# Mutating a nanobody against chromophore lyase CpcT/CpeT 2

The target is chromophore lyase CpcT/CpeT 2 from Gloeobacter violaceus.

Target sequence: MSSHNLVTLVSWLAGDFSNREQAWDAPAFFSHIRLCMRPLPWQVFEGYGLYSEQADDYDWAHPYRIVVLNLVEQPDGIIECRNYALKDTAPYLGAAREAERARLHRLTPEQLEPLPGCTFLFKREGSLFRGRVRPGKGCRVFRKGRDTYLDGEATVSADYYKSIDRGRDLESDEQVWGSVSGPFHFTKQVDFAPEVLALARP

Starting nanobody, numbered sequentially along its chain: EVQLVESGGGLVQPGRSLTLSCAASGFVSTDDPMGWYRQAPGKQRELVAAIRYDELLYADSVKGRFTISRDNAKNSIYLQMNSLRPEDTALYYCARETIFGFSEFVVWGQGTQVTVSS

All structures here are computed, so read every effect on binding as a prediction rather than a measurement.

1. The E55->G and I99->N mutations seem to hurt predicted binding relative to the starting nanobody, our reference. They remove an acid from CDR2 and make a hydrophobic CDR3 position polar. Neither design settles into a reliable pose, so contacts cannot explain the result, and the reference stands.

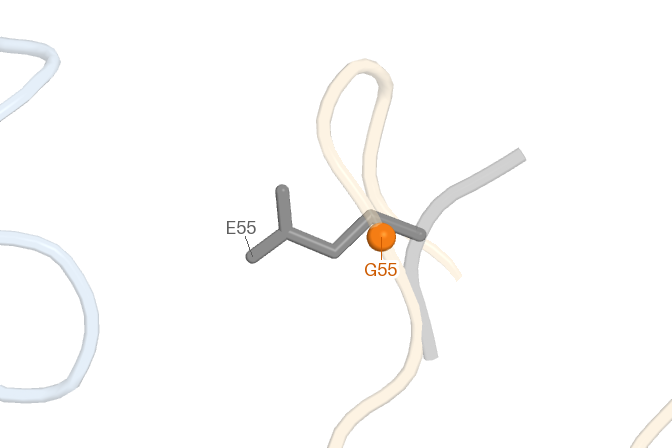
E55->G with the old binder overlaid on the new pose, old side chain gray and new orange; target residues, blue when drawn, are too distant to appear. Dashes in these pictures mark polar contacts in a single prediction; the text follows the consensus of the predictions, so the two can differ.

2. A mutation is made to the binder: E104->T. The predicted outcome for binding is a decline. A small hydroxyl-bearing side chain replaces an acid in CDR3, but the binder's placement remains too uncertain to assign it a partner. E104 stays.

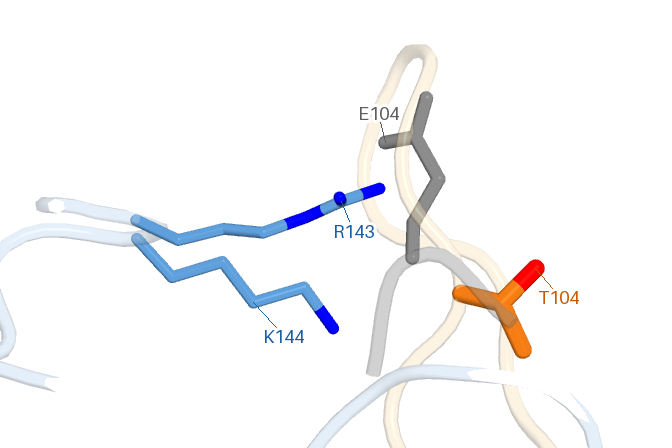
E104->T with target residues R143 and K144.

3. Under E55->G and S103->I, modeled binding is worse. Glycine can loosen CDR2, while isoleucine adds nonpolar bulk to CDR3. There is no dependable pose to interpret, and both mutations are dropped.

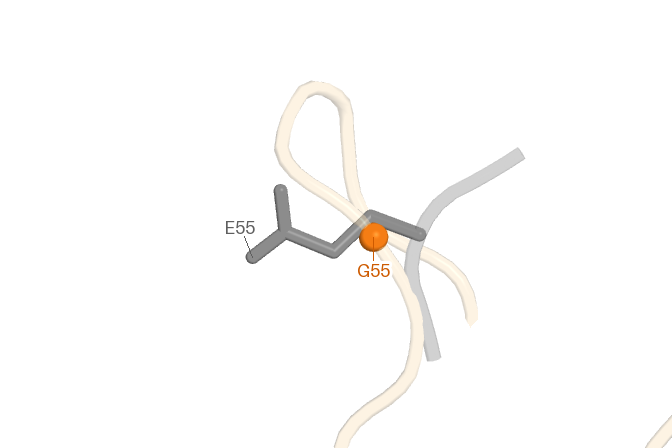
E55->G, old binder overlaid on the new pose, with no target residue close enough to draw.

4. The expected consequence of R52->W with I99->V is weakened binding. CDR2 trades a positive charge for a broad aromatic ring, and the CDR3 side chain shrinks a little. The binding geometry remains unresolved, and the reference is unchanged.

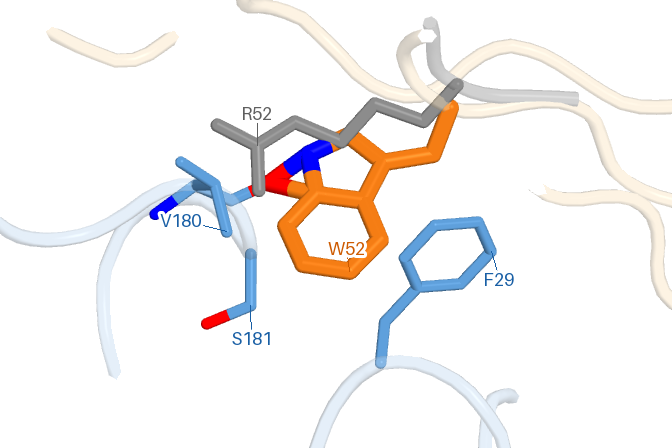
R52->W with target F29, V180 and S181, old binder overlaid on the new pose.

5. For binding to the target, I51->W is predicted to be harmful. This CDR2 position usually faces into a nanobody's own fold, where tryptophan may be too large, though no trustworthy complex is available to support that idea. I51 is retained.

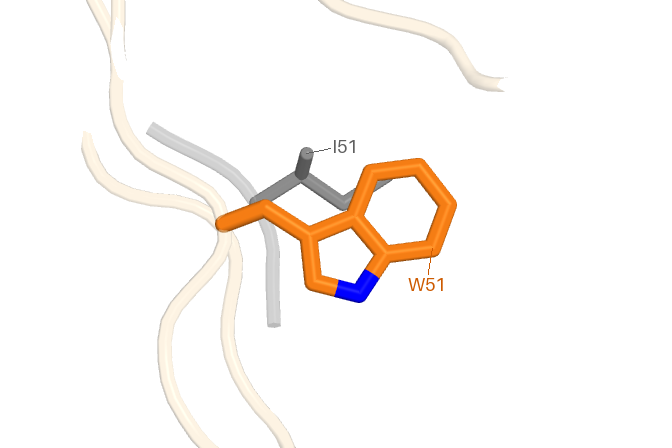
I51->W, old binder overlaid on the new pose, with no target residue in drawing range.

6. The E97->A and F102->R mutations seem to help predicted binding greatly. The nanobody now takes a defined pose, in which R102 of CDR3 forms a salt bridge with target D56 and rests against target Y64. Arginine suits such a site, offering a positive tip to the acid and a long side chain to the ring. Binder A97 only grazes target V180, but removing a charge beside that nonpolar residue may also matter, so neither mutation earns sole credit. This variant becomes the reference.

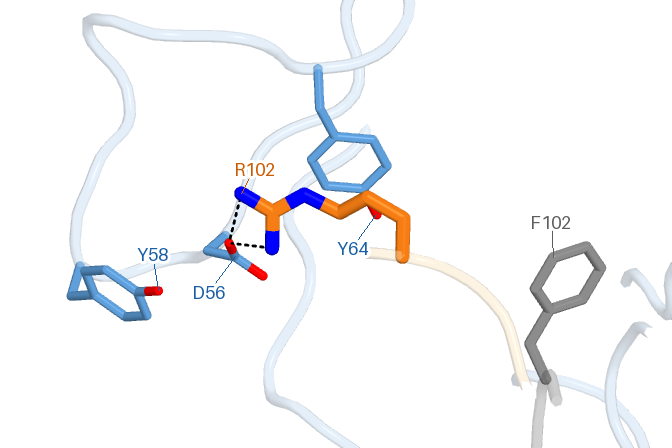
F102->R with target D56, Y58 and Y64, old binder overlaid on the new pose.

7. The binder receives E55->K, and the computed outcome is a decline in binding. In CDR2, E55 lies along the target loop A26, P27, A28 and F29 and hydrogen bonds to the A28 backbone. Lysine reverses the charge, loses that bond and touches only A28 and F29. Although binder V106 gains contact with target W177, the variant is set aside.

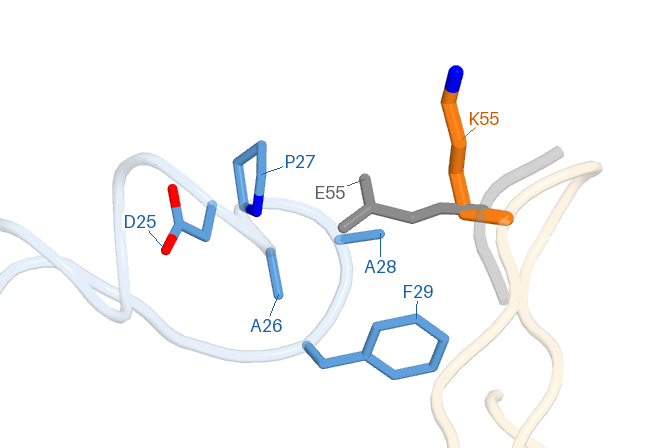
E55->K beside target residues D25 to F29.

8. Under E104->I, predicted binding is far better. Both CDR3 residues make a backbone-to-backbone hydrogen bond with target G178. Glutamate also bonds to the backbone of target V180, whereas isoleucine packs against that valine, and binder V106 gains contact with target Q175. A hydrophobic side chain plausibly avoids the cost of stripping water from a charge here. I104 joins the reference.

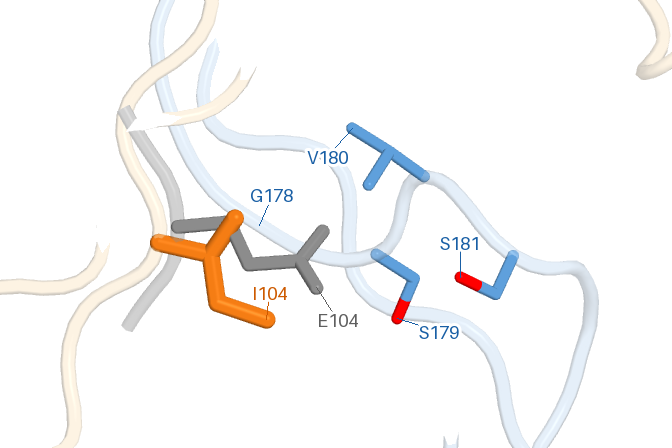
E104->I beside target residues G178 to S181.

9. The modeled consequence of I104->Q with V106->L is weakened binding. Binder Q104 keeps its contacts with target G178 and V180 and adds a hydrogen bond to the V180 backbone, while L106 adds target W177 to its neighbors. Elsewhere, gains include a salt bridge from binder E1 to target K144, but binder Q44 loses its bond to target E153 and binder W108 its packing with target Q175. These mixed shifts give no clear explanation, and neither mutation is kept.

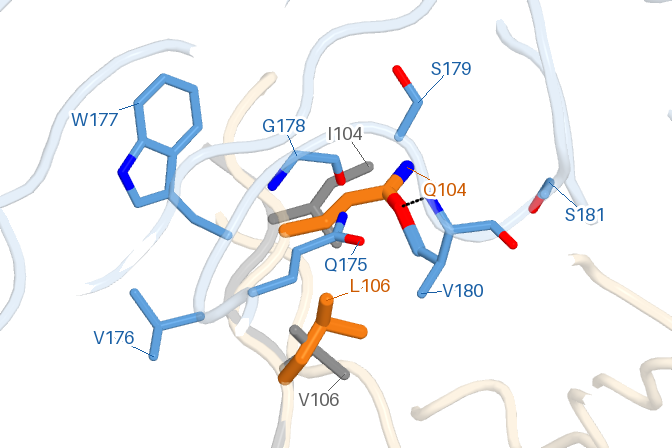
V106->L and I104->Q along target residues Q175 to S181.

10. For binding, E55->I is computed to be harmful. Isoleucine's side chain cannot hydrogen bond to the target loop and touches only A28. Binder Y53, L57 and W108 also lose their packing with target A28, S181 and Q175, respectively, suggesting a wider disturbance. The reference keeps E55.

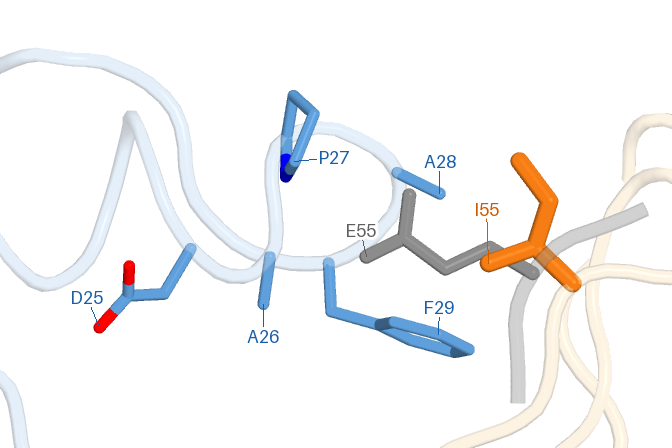
E55->I beside target residues D25 to F29.

11. The E55->D mutation seems to do almost nothing to predicted binding. The shorter acid retains contact with target A28 but gives up the hydrogen bond and the rest of the loop. Those contacts therefore appear dispensable, and their loss alone cannot explain the lysine and isoleucine results. The reference stands.

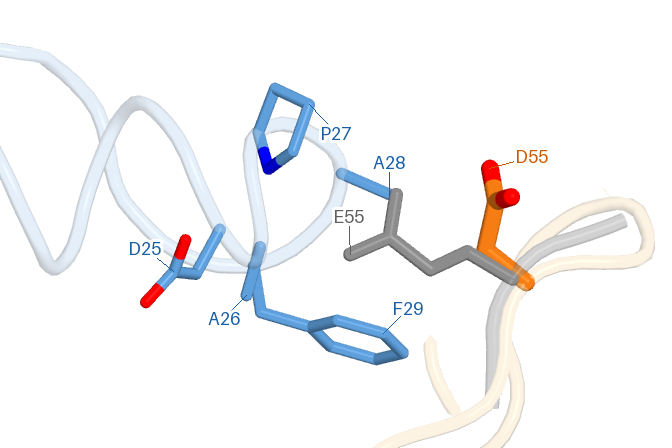
E55->D beside target residues D25 to F29.

12. The binder is given E55->S, and the expected outcome is essentially no change in binding. Serine merely brushes target A28 and F29. Binder Y53 and W108 lose packing, while binder F100 meets target K144 and binder R102 hydrogen bonds to target Y64, perhaps in compensation. Position 55 apparently accepts a small polar residue as well as an acid. E55 is carried forward.

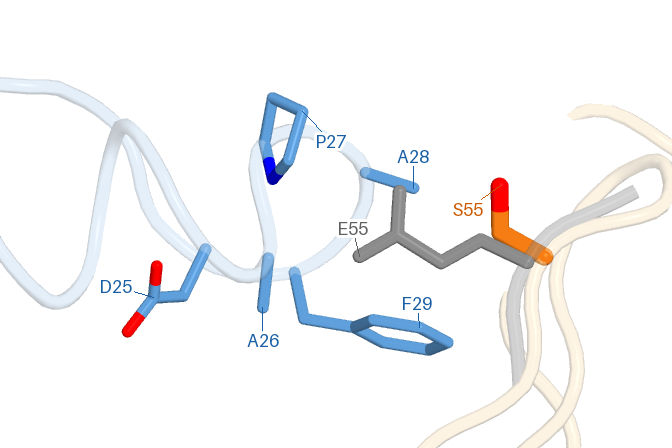
E55->S beside target residues D25 to F29.

13. Under E55->G and F105->Y, computed binding is far worse. In the reference, E55 lines the target loop around A28, and F105 in CDR3 lies against target R143, K144 and W177. The variant has no reliable pose. Glycine may make CDR2 too flexible, but this pair cannot separate the two effects, and it is rejected.

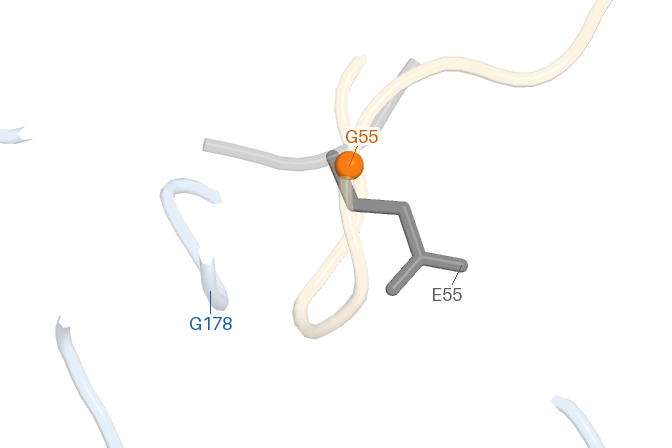
E55->G with target G178, old binder overlaid on the new pose.

14. The predicted consequence of A50->W with R102->Y is greatly weakened binding. Binder A50 sits against target F29, where tryptophan may not fit, and tyrosine cannot replace the salt bridge from R102 to target D56. Either could explain why the pose becomes uncertain. The reference is unchanged.

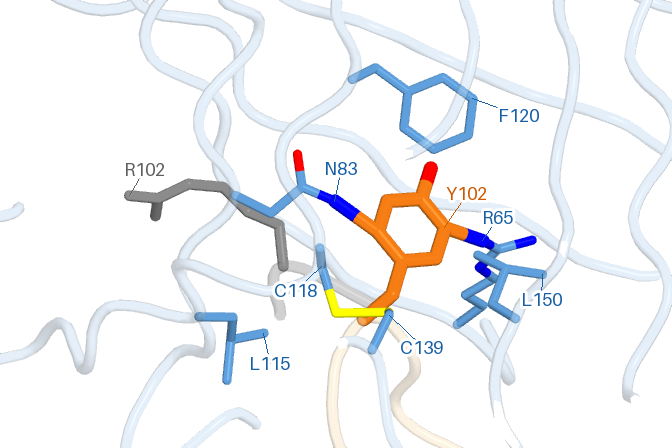
R102->Y with target residues including R65, N83 and F120, old binder overlaid on the new pose.

15. For binding, P33->W with L57->F is predicted to be very harmful. In the reference, P33 of CDR1 scarcely reaches target F29, while L57 of CDR2 packs against target F29 and S181. Enlarging both may crowd this patch, although the variant yields no dependable pose to confirm it. Both are discarded.

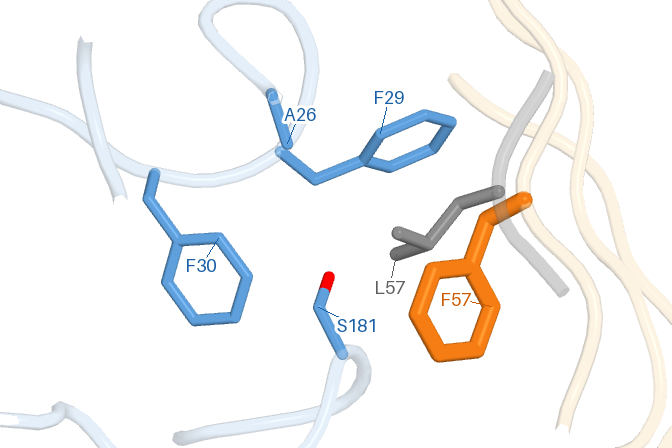
L57->F with target A26, F29, F30 and S181.

16. The F100->V and F105->Y mutations seem to help modeled binding slightly. Binder position 100 has no consistent target partner before or after, and Y105 preserves the aromatic packing with target R143, K144 and W177. Binder Q44 loses contact with target R166, so the contacts do not explain the gain. Tolerance of tyrosine here casts suspicion on glycine in variant 13. This design becomes the reference.

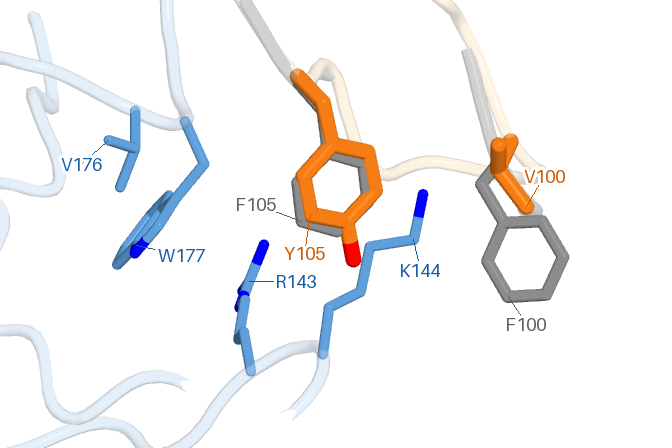
F105->Y and F100->V with target R143, K144, V176 and W177.

17. The binder takes E55->I and Y105->L, and the predicted outcome is a steep decline in binding. I55 touches target A28 and F29 without a hydrogen bond, while L105 keeps target K144 but loses R143 and W177. Binder Q44 and V100 gain contacts, and binder V106 parts from target Q175. Since E55->I was already unfavorable alone, losing the aromatic ring is only a likely contributor. The reference stays.

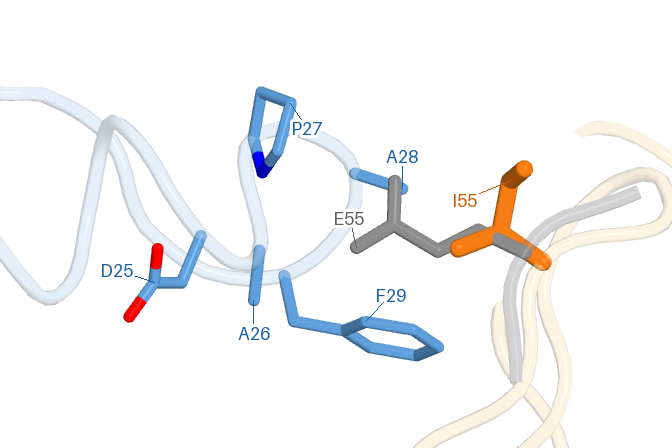
E55->I beside target residues D25 to F29.

18. Under E55->G and R102->Y, expected binding is far worse. The pair removes both the side chain lining target A26 to F29 and the charge that pairs with target D56, and no well-defined pose remains. Their shares of the loss are unknown, and neither is kept.

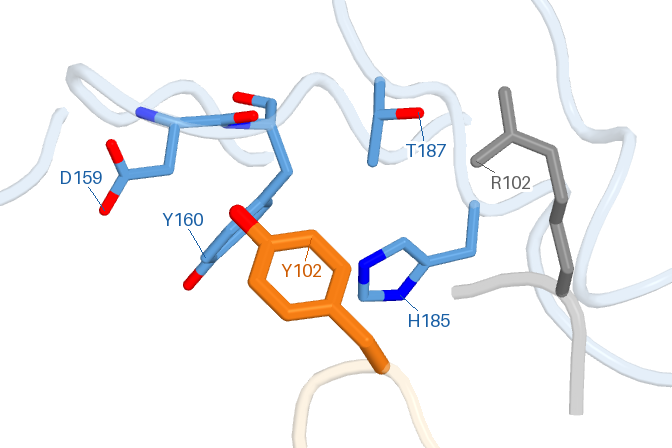
R102->Y with target D159, Y160, H185 and T187, old binder overlaid on the new pose.

The best design overall is variant 16, carrying E97->A, F100->V, F102->R, E104->I and F105->Y. It has a confidently modeled interface and is predicted to bind far better than the start.

Final sequence: EVQLVESGGGLVQPGRSLTLSCAASGFVSTDDPMGWYRQAPGKQRELVAAIRYDELLYADSVKGRFTISRDNAKNSIYLQMNSLRPEDTALYYCARATIVGRSIYVVWGQGTQVTVSS

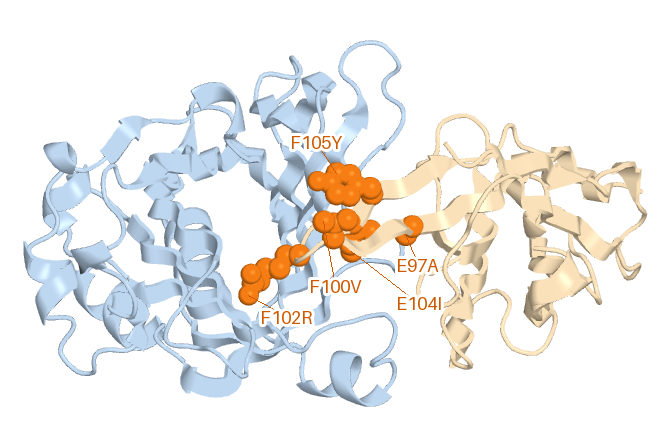
The whole final complex, target pale blue and binder pale orange, with side chains that differ from the start as orange spheres.

Against this target, the predictions favor an interface built around CDR3. They prefer arginine at binder position 102, facing target D56 and Y64, together with alanine at 97. They favor hydrophobic isoleucine over glutamate at 104, the clearest effect of a single mutation, and probably an aromatic ring at 105 against target R143, K144 and W177. The backbones of binder I104 and V106 pair with target G178 and V176, while binder S103 hydrogen bonds to target R143.

In CDR2, binder A50, R52, Y53, E55 and L57 cover the target loop around A28 and F29, with glutamate, aspartate or serine about equally suitable at 55. The framework contributes too: binder Y37 meets target V180, Q44 hydrogen bonds to target E153 and R168, R45 forms a salt bridge with target E174, and W108 lies against target E174 and Q175.

The predictions disfavor lysine or isoleucine at binder position 55 and, in the starting design, tryptophan at 51 or threonine at 104. On the less direct evidence of paired mutations, they also argue against glycine at 55, tyrosine at 102, leucine at 105 and bulky aromatics crowded around target F29.